The binder, a nanobody, covered a surface of a Terrabacteria-group peroxiredoxin where β-strands, loops and helices meet, mixing nonpolar side chains with charged ones.

Target sequence: MTGKAVISLTTGLEDPERVTVAFLVAVGAAEEGRPTLMFLTKEAVRLVVPGTATGTACTGCPPLETLMKRYRAAGGTYLACPICVDAKGLDGTGFIDGAEVGGTVPMWRWIGDEGATTFSY

Starting nanobody: QVQLVESGGGLVQSGDSLRLSCTASGRTSRFYLMGWYRQAPGKRRELVADIFKYGGTRYADSVKGRFTISRDNTKDTVYLQMNSLKPEDTAVYYCNAIADVSDEEYWGKGTQVTVSS

Modelled complex:
């Protein structure tokens, strides 16, 4: 029996350790077979721009790009907040596979009546 | 003020096709998500299909392979192609749209689809 997980991430690569921990939790959920969604706001929306994670590995950490590949391979998806995407001058045309521009309405509908275990970073 | 106007509903026989369309009118609007919900008598409103601005789609399991959602961002229009219709598809179909930036949600008034056996 696997319940859904939502990882809310507001931090981008200004704090690569926090981002790495968020992805370790997200990978853990997705690889256990949980439907898993990362809801990205503020600087975190940049993480779904191709190439942004390349070369990021804090001391003693797995490479972030490797974690992101594992996450997607396990079926993990992303919603990047539209307000934040717009404020950063981005659009969703070039986002990585599994990422869409979407706010809280599709997130809550994804959670549905079943609910989700949530983590915030 | 944004209004969603559905068209294309009607009475058809089992196995037939229908195409629904929904156009947003009013002030200039951008929608990151548009879609179709349906409600049969005595049942909850359920997602049929939705489509994100950049093309990601979701379908209810009961319609996968039979229904296709598409959108024309230049016309603020979403379409639902419904093939191989079954009596179980009988419902009022509602257009739904979620505005970019404001995150405001809009609903159409609904269009009846009736599939006779």
């Amino acid at each position: 029996m696997t319940g859904k997980a939502v990882i809310s991430l507001t931090t981008g690569l200004e704090d690569p350790e926090r981002v790495t921990v968020a992805f370790l939790v997200a990978v853990g959920a997705a690889e256990e077979g949980r439907p898993t969604l990362m809801f990205l706001t503020k600087e975190a929306v940049r993480l779904v721009v191709p190439g942004t994670a390349t070369g990021t590995a804090c001391t003693g950490c797995p490479p972030l790009e490797t974690l992101m590949k594992r996450y997607r391979a396990a079926g993990g998806t992303y919603l990047a907040c539209p307000i934040c995407v717009d404020a950063k001058g981005l659009d969703g045309t070039g986002f990585i596979d599994g990422a869409e521009v979407g706010g809280t309405v599709p997130m809550w509908r994804w959670i549905g009546d079943e609910g989700a275990t949530t983590f915030s970073y | 003020q944004v209004q969603l106007v559905e068209s294309g509903g009607g009475l058809v026989q089992s196995g037939d096709s229908l195409r629904l369309s929904c156009t947003a009118s009013g002030r200039t609007s951008r929608f990151y998500l548009m879609g179709w919900y349906r409600q049969a008598p005595g049942k909850r409103r359920e997602l049929v299909a939705d489509i994100f601005k950049y093309g990601g789609t979701r379908y209810a399991d009961s319609v996968k392979g039979r229904f296709t959602i598409s959108r024309d961002n230049t016309k603020d229009t979403v379409y639902l192609q419904m093939n191989s219709l079954k009596p179980e598809d009988t419902a009022v179909y509602y257009c739904n749209a979620i505005a970019d930036v404001s995150d405001e949600e809009y609903w159409g008034k609904g269009t009846q689809v009736t599939v006779s056996s």

All structures and effects on binding described here were computed, not measured. Residues are numbered sequentially along each chain, without an antibody scheme, and all mutations were in the binder.

At the start, CDR1 lay against target Pro82 and Pro106, CDR2 against Leu79 and Glu100, and CDR3 against Thr104 and Val105. Binder Tyr37, Asn96 and Glu105 converged on target Arg109.

## Variant 1

Phenylalanine 52 was mutated to tyrosine, lysine 53 to serine and aspartate 100 to serine. The phenylalanine had packed against target Leu79, Glu100 and Pro106; the lysine had no stable contact, and the aspartate grazed Pro82. The predicted effect was strongly negative. No reliable pose emerged, leaving the cause unresolved.

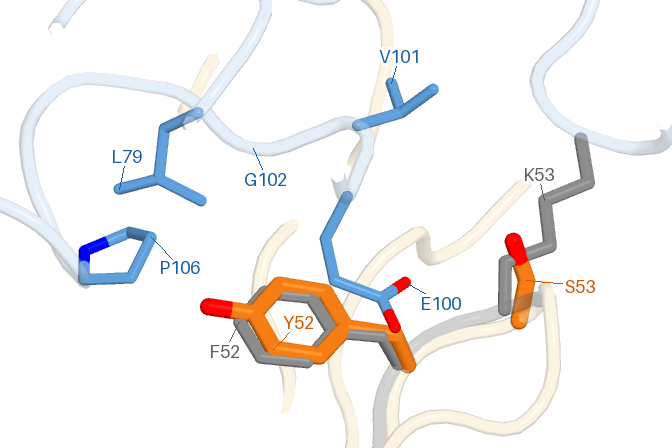
Tyr52 and Ser53 overlaid on the earlier pose near target Leu79, Glu100 and Pro106, with old side chains gray, new ones orange and target residues blue. Only one of the repeated predictions is pictured each time, with dashes for its possible hydrogen bonds; the text goes by what most predictions agree on, which may be fewer bonds.

## Variant 2

This variant changed tyrosine 32 to glutamate and phenylalanine 52 to isoleucine. The tyrosine had covered target Pro82, Val101, Gly102 and Pro106 and hydrogen-bonded to the Gly103 backbone. The pair was expected to hurt badly, and the complex could not be modelled with confidence. A charge may have suited this largely nonpolar patch poorly.

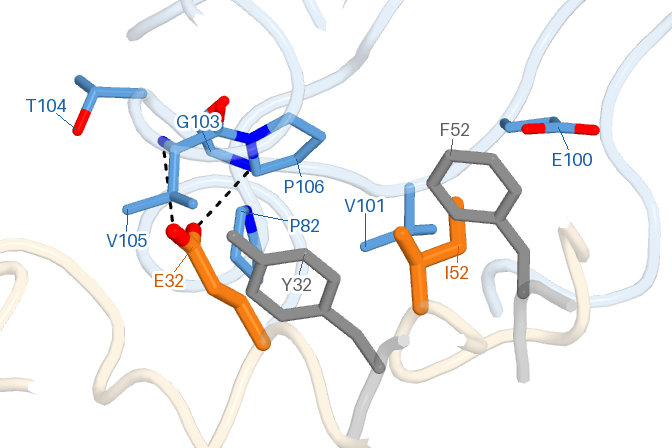
Glu32 and Ile52 with target Pro82, Glu100 and Pro106.

## Variant 3

Phenylalanine 52 to tyrosine was combined with tyrosine 54 to phenylalanine and valine 101 to tyrosine. Binder Tyr54 had rested on target Asp91, Gly92, Thr93 and Val101, while the valine only brushed Pro82, Ile83 and Asp86. The predicted effect was again very negative, with no dependable pose to explain it.

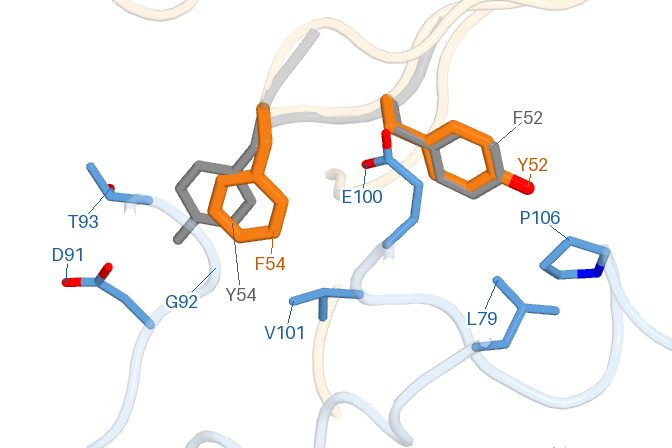
Tyr52 and Phe54 overlaid on the earlier pose near target Leu79, Thr93 and Glu100.

## Variant 4

Arginine 58, in CDR2 and just touching target Trp110, was changed to isoleucine, and serine 102, in CDR3 without a stable contact, to aspartate. Together they were expected to help, and this became the running best. Neither new residue engaged the target consistently, so the contacts did not explain the gain.

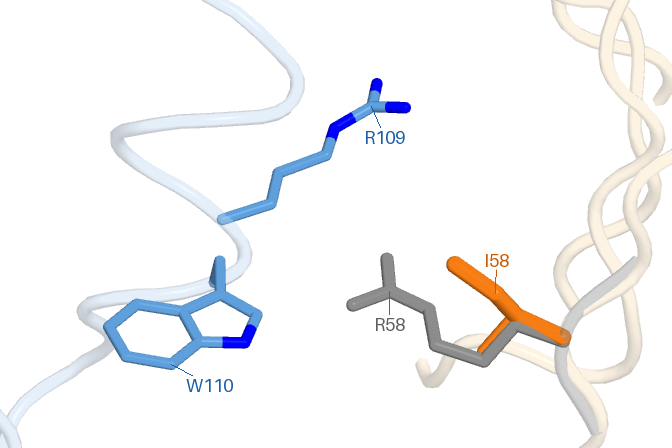
Ile58 with target Arg109 and Trp110.

## Variant 5

Phenylalanine 52 to tyrosine and tyrosine 54 to phenylalanine were applied to the new running best. The old rings had packed on target Leu79 and Glu100, and on Gly92, Thr93 and Val101, respectively. The predicted effect was negative. Binder Tyr52 kept the same partners, while Phe54 exchanged target Val101 for Glu100, adding a backbone hydrogen bond. These contacts offered no clear cause.

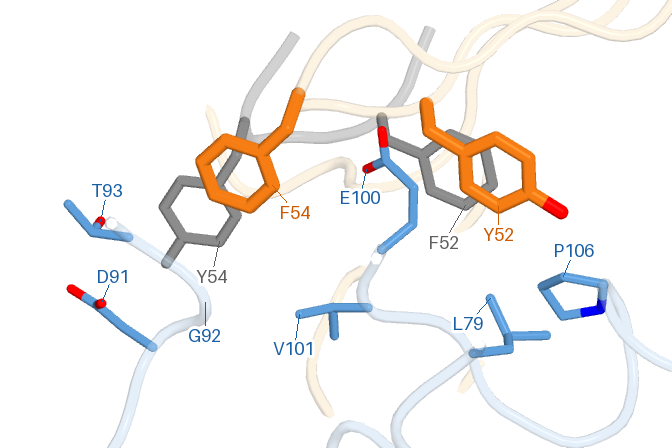
Tyr52 and Phe54 with target Leu79, Thr93, Glu100 and Val101.

## Variant 6

The same two mutations were joined by aspartate 100 to serine, at a residue then packed against target Pro82. This set was expected to hurt severely and gave no credible pose. Only the serine distinguished it from variant 5, suggesting that it was costly in this background.

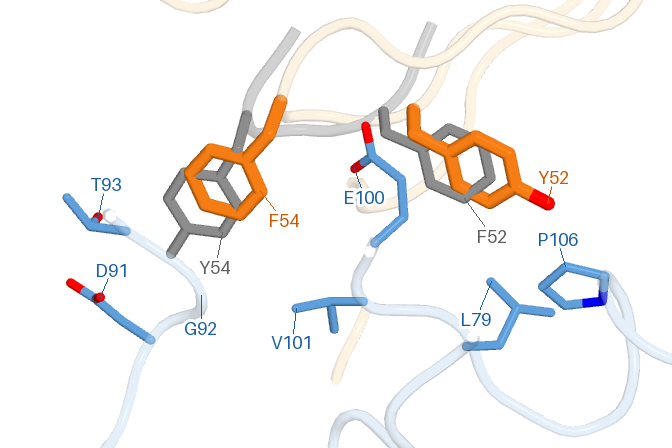
Tyr52 and Phe54 with target Leu79, Asp91 and Glu100.

## Variant 7

Tyrosine 32 to arginine and phenylalanine 52 to lysine replaced rings lying on target Pro82 and Pro106, and on Leu79 and Glu100, respectively. A large negative effect was predicted, and the binder could not be placed reliably. Burying charged groups against proline and leucine was plausibly expensive, despite the nearby glutamate.

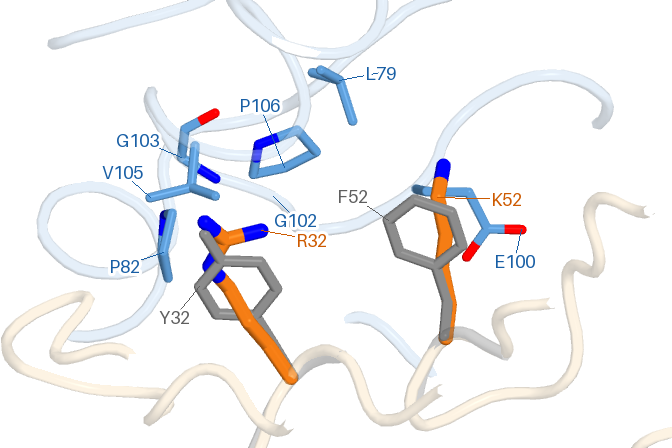
Arg32 and Lys52 overlaid on the earlier pose near target Leu79, Glu100 and Pro106.

## Variant 8

Tyrosine 54 to phenylalanine, beside target Gly92 and Thr93, accompanied glutamate 105 to isoleucine, at the salt bridge to target Arg109. The predicted effect was neutral, and neither was retained. The phenylalanine moved onto target Gly94, Phe95 and Glu100, and the isoleucine packed on Val105. New packing may have offset the lost salt bridge and a lost hydrogen bond to target Thr104.

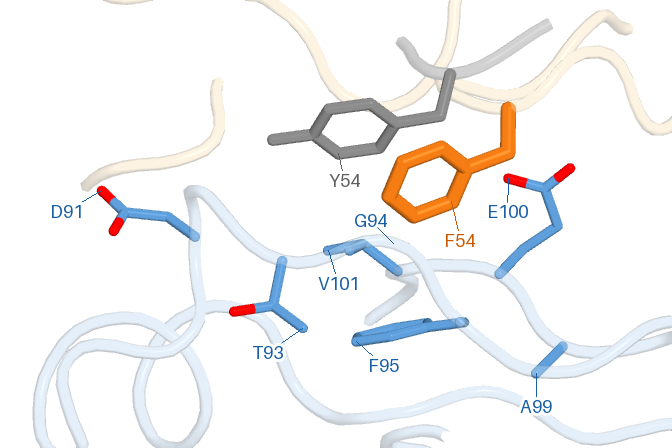
Phe54 with target Gly94, Phe95 and Glu100.

## Variant 9

Aspartate 100, which lay against target Pro82, was mutated alone to arginine. This was expected to hurt. The arginine formed a salt bridge with target Asp86, but binder Tyr54 lost its packing on target Val101. The new ion pair apparently did not repay the lost packing.

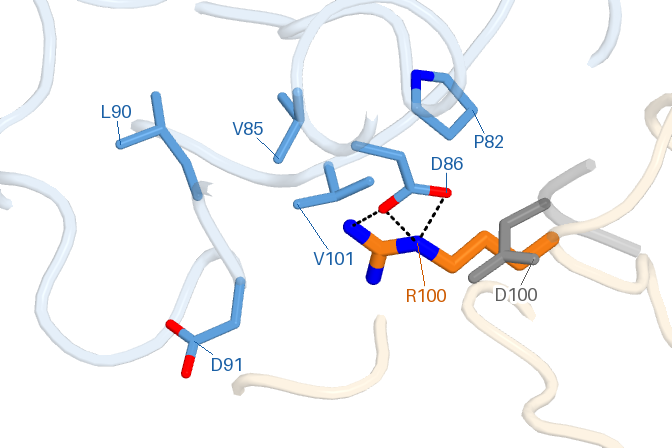
Arg100 with target Pro82, Asp86 and Val101.

## Variant 10

In CDR3, isoleucine 98 to serine and glutamate 105 to aspartate altered the residues meeting target Val105 and Arg109, respectively. The predicted effect was sharply negative, with no trustworthy pose. As variant 8 had tolerated losing the salt bridge, removing the nonpolar side chain at 98 was the likelier cause, though it was not isolated.

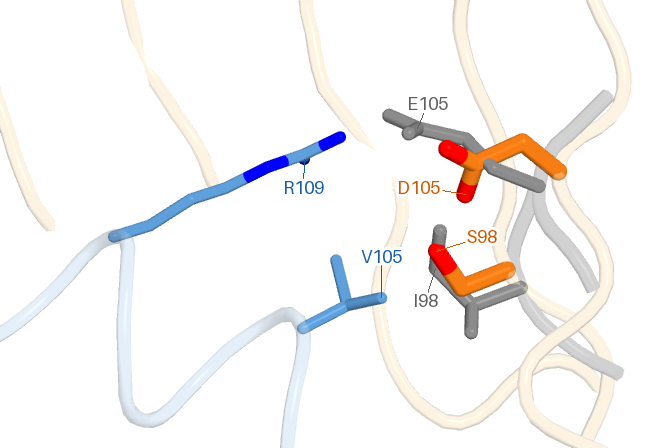
Ser98 and Asp105 with target Val105 and Arg109.

## Variant 11

Phenylalanine 52 to tyrosine and tyrosine 54 to phenylalanine returned with glycine 56 to threonine. The glycine had made only a backbone hydrogen bond to target Glu100. The combination was expected to help and became the running best.

The threonine kept that bond and added packing and another hydrogen bond to Glu100, which binder Lys53 and Phe54 also bonded through backbone atoms. Binder Tyr52 reached target Pro106, and binder Arg30 paired with target Asp91. Threonine alone separated this design from variant 5, and probably helped by anchoring CDR2 on the glutamate.

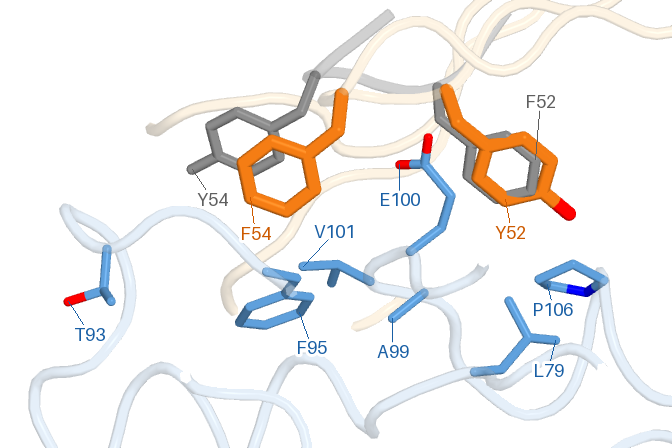
Tyr52 and Phe54 with target Leu79, Phe95, Glu100 and Pro106.

## Variant 12

Aspartate 100 to serine and valine 101 to glutamate changed two CDR3 residues that only skimmed the target around Ile83. The predicted effect was positive, and both were carried forward. Their contacts remained marginal and did not account for the gain. Serine had fared poorly in variant 6, so its effect seemed to depend on context.

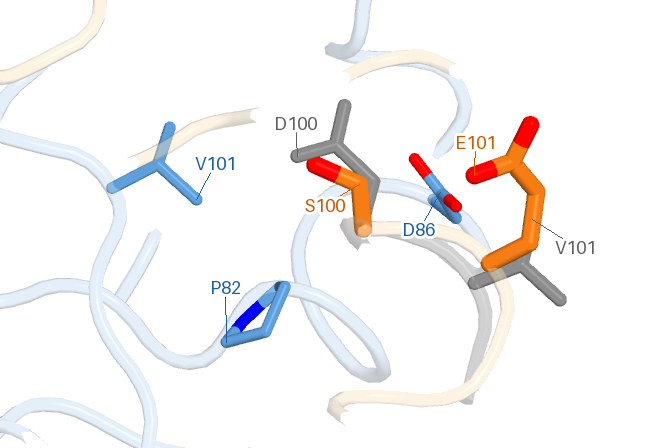
Ser100 and Glu101 with target Pro82, Asp86 and Val101.

## Variant 13

The mutations were tyrosine 32 to glycine, phenylalanine 54 to tyrosine and isoleucine 98 to valine. The old residues had touched, in turn, the target patch around Pro82 and Pro106; Gly94, Phe95 and Glu100; and Val105. The set was expected to hurt greatly. Glycine hardly reached target Val101, and tyrosine kept only Glu100, although valine packed on both Val105 and Pro106. Lost packing probably outweighed the gains, which included a salt bridge from binder Asp50 to target Arg109.

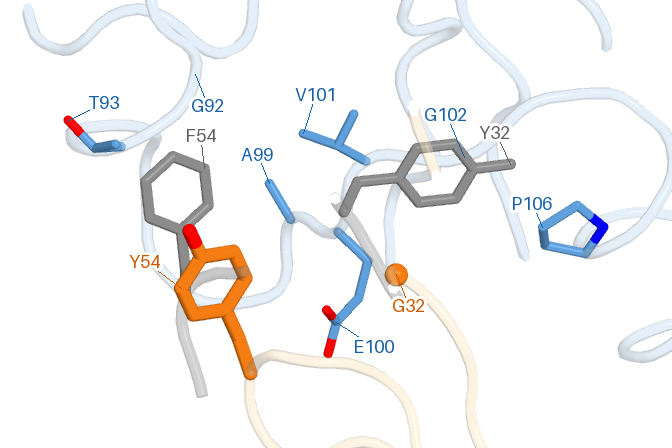
Gly32 and Tyr54 with target Glu100, Val101 and Pro106.

## Variant 14

Tyrosine 32, still spanning target Pro82, Val101, Gly102 and Pro106 and bonded to the Gly103 backbone, was mutated alone to valine. The predicted effect was positive, making this the running best.

The valine retained target Val101 and Pro106, and the pose shifted. Binder Tyr52 left target Leu79 and Glu100 and hydrogen-bonded to the backbone of Pro106 and Trp110, while binder Leu33 gained packing on target Arg109. A compact nonpolar side chain may have let the binder settle against the helix while preserving packing that glycine could not supply.

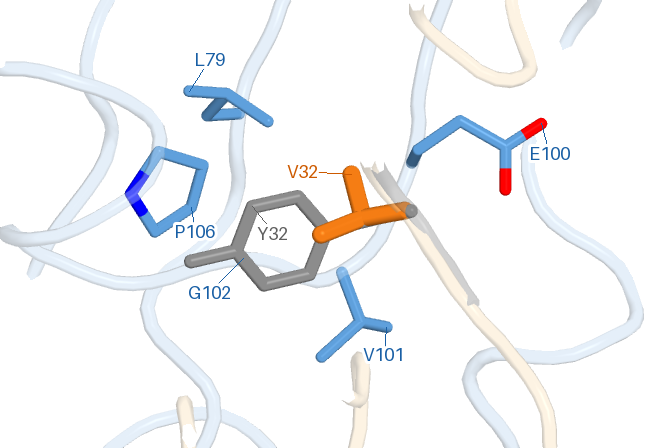
Val32 with target Val101 and Pro106, the previous binder overlaid on the new pose.

## Variant 15

Tyrosine 52, now packed on and bonded to target Pro106 and Trp110, was changed to glutamine, and serine 100, bonded to the target Val101 backbone, to glycine. These mutations were expected to hurt substantially. Glutamine kept only the Trp110 packing, glycine made glancing contacts, and binder Phe54 lost target Leu79. Losing the backbone hydrogen bonds at both sites was a likely cause.

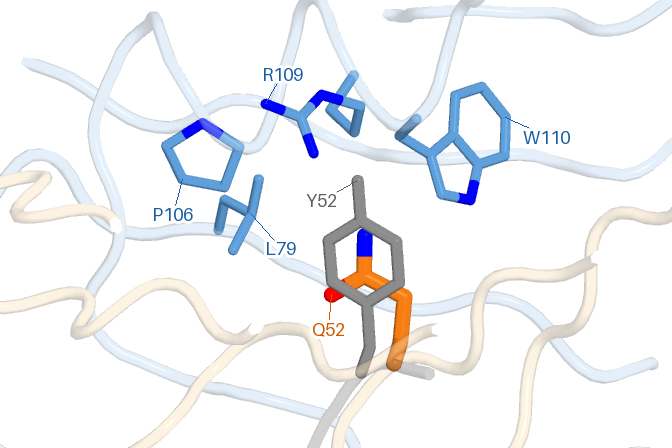
Gln52 with target Pro106, Arg109 and Trp110.

## Variant 16

This variant carried lysine 53 to serine, glutamate 101 to tyrosine and aspartate 102 to threonine. The lysine had packed on target Glu100, and the acidic pair had grazed Pro82. Essentially no effect was predicted, and the running best stood. Serine hydrogen-bonded to target Glu100 and tyrosine to the Gly92 and Thr93 backbone, while threonine made no lasting contact. Binder Val32 and Leu33 lost target Val101 and Pro106, respectively, perhaps cancelling the gains.

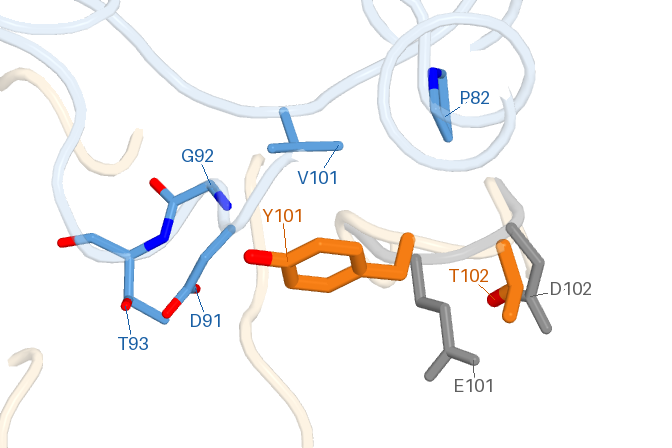
Tyr101 and Thr102 with target Pro82, Gly92, Thr93 and Val101.

## Variant 17

Valine 32 to phenylalanine and phenylalanine 54 to tryptophan enlarged side chains packed on target Val101 and Pro106, and on Thr77, Leu79, Gly98 and Glu100, respectively. The predicted effect was heavily negative, and no convincing pose remained. The shifted interface may have lacked room for one or both rings.

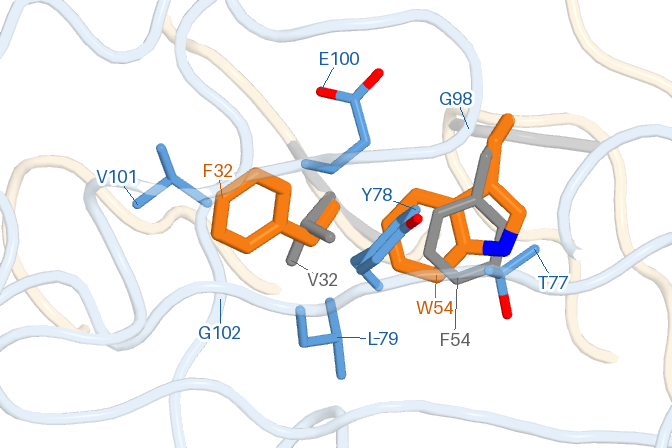
Phe32 and Trp54 overlaid on the earlier pose near target Thr77, Leu79 and Val101.

## The final design and the target's preferences

Variant 14 was the best overall, with a confidently modelled interface and predicted binding far better than at the start. It carried the mutations of variants 4, 11, 12 and 14.

Final nanobody: QVQLVESGGGLVQSGDSLRLSCTASGRTSRFVLMGWYRQAPGKRRELVADIYKFGTTIYADSVKGRFTISRDNTKDTVYLQMNSLKPEDTAVYYCNAIASEDDEEYWGKGTQVTVSS

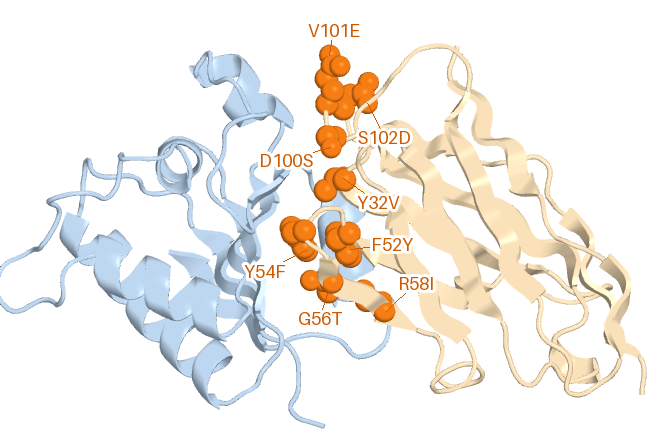
The final complex, with the target pale blue, the binder pale orange and side chains differing from the start as orange spheres.

The predictions favored nonpolar cover for the target helix bearing Val105, Pro106, Arg109 and Trp110, supplied by binder Val32, Leu33, Ile58 and Ile98. Tyrosine at 52 offered both packing and hydrogen bonds there, while phenylalanine at 54 covered target Thr77, Leu79 and Glu100. Binder Ser100 and Asp103 bonded to the target backbone, and binder Tyr37, Asn96 and Glu105 held target Arg109, although that salt bridge appeared replaceable. Threonine at 56 was favored before the pose shifted, but was not among the final contacts.

The predictions disfavored arginine at binder position 100. They also disfavored charge or glycine at 32, nonaromatic residues at 52, serine at 98, and joint enlargement of 32 and 54 in the final pose, though these were tested only in combinations.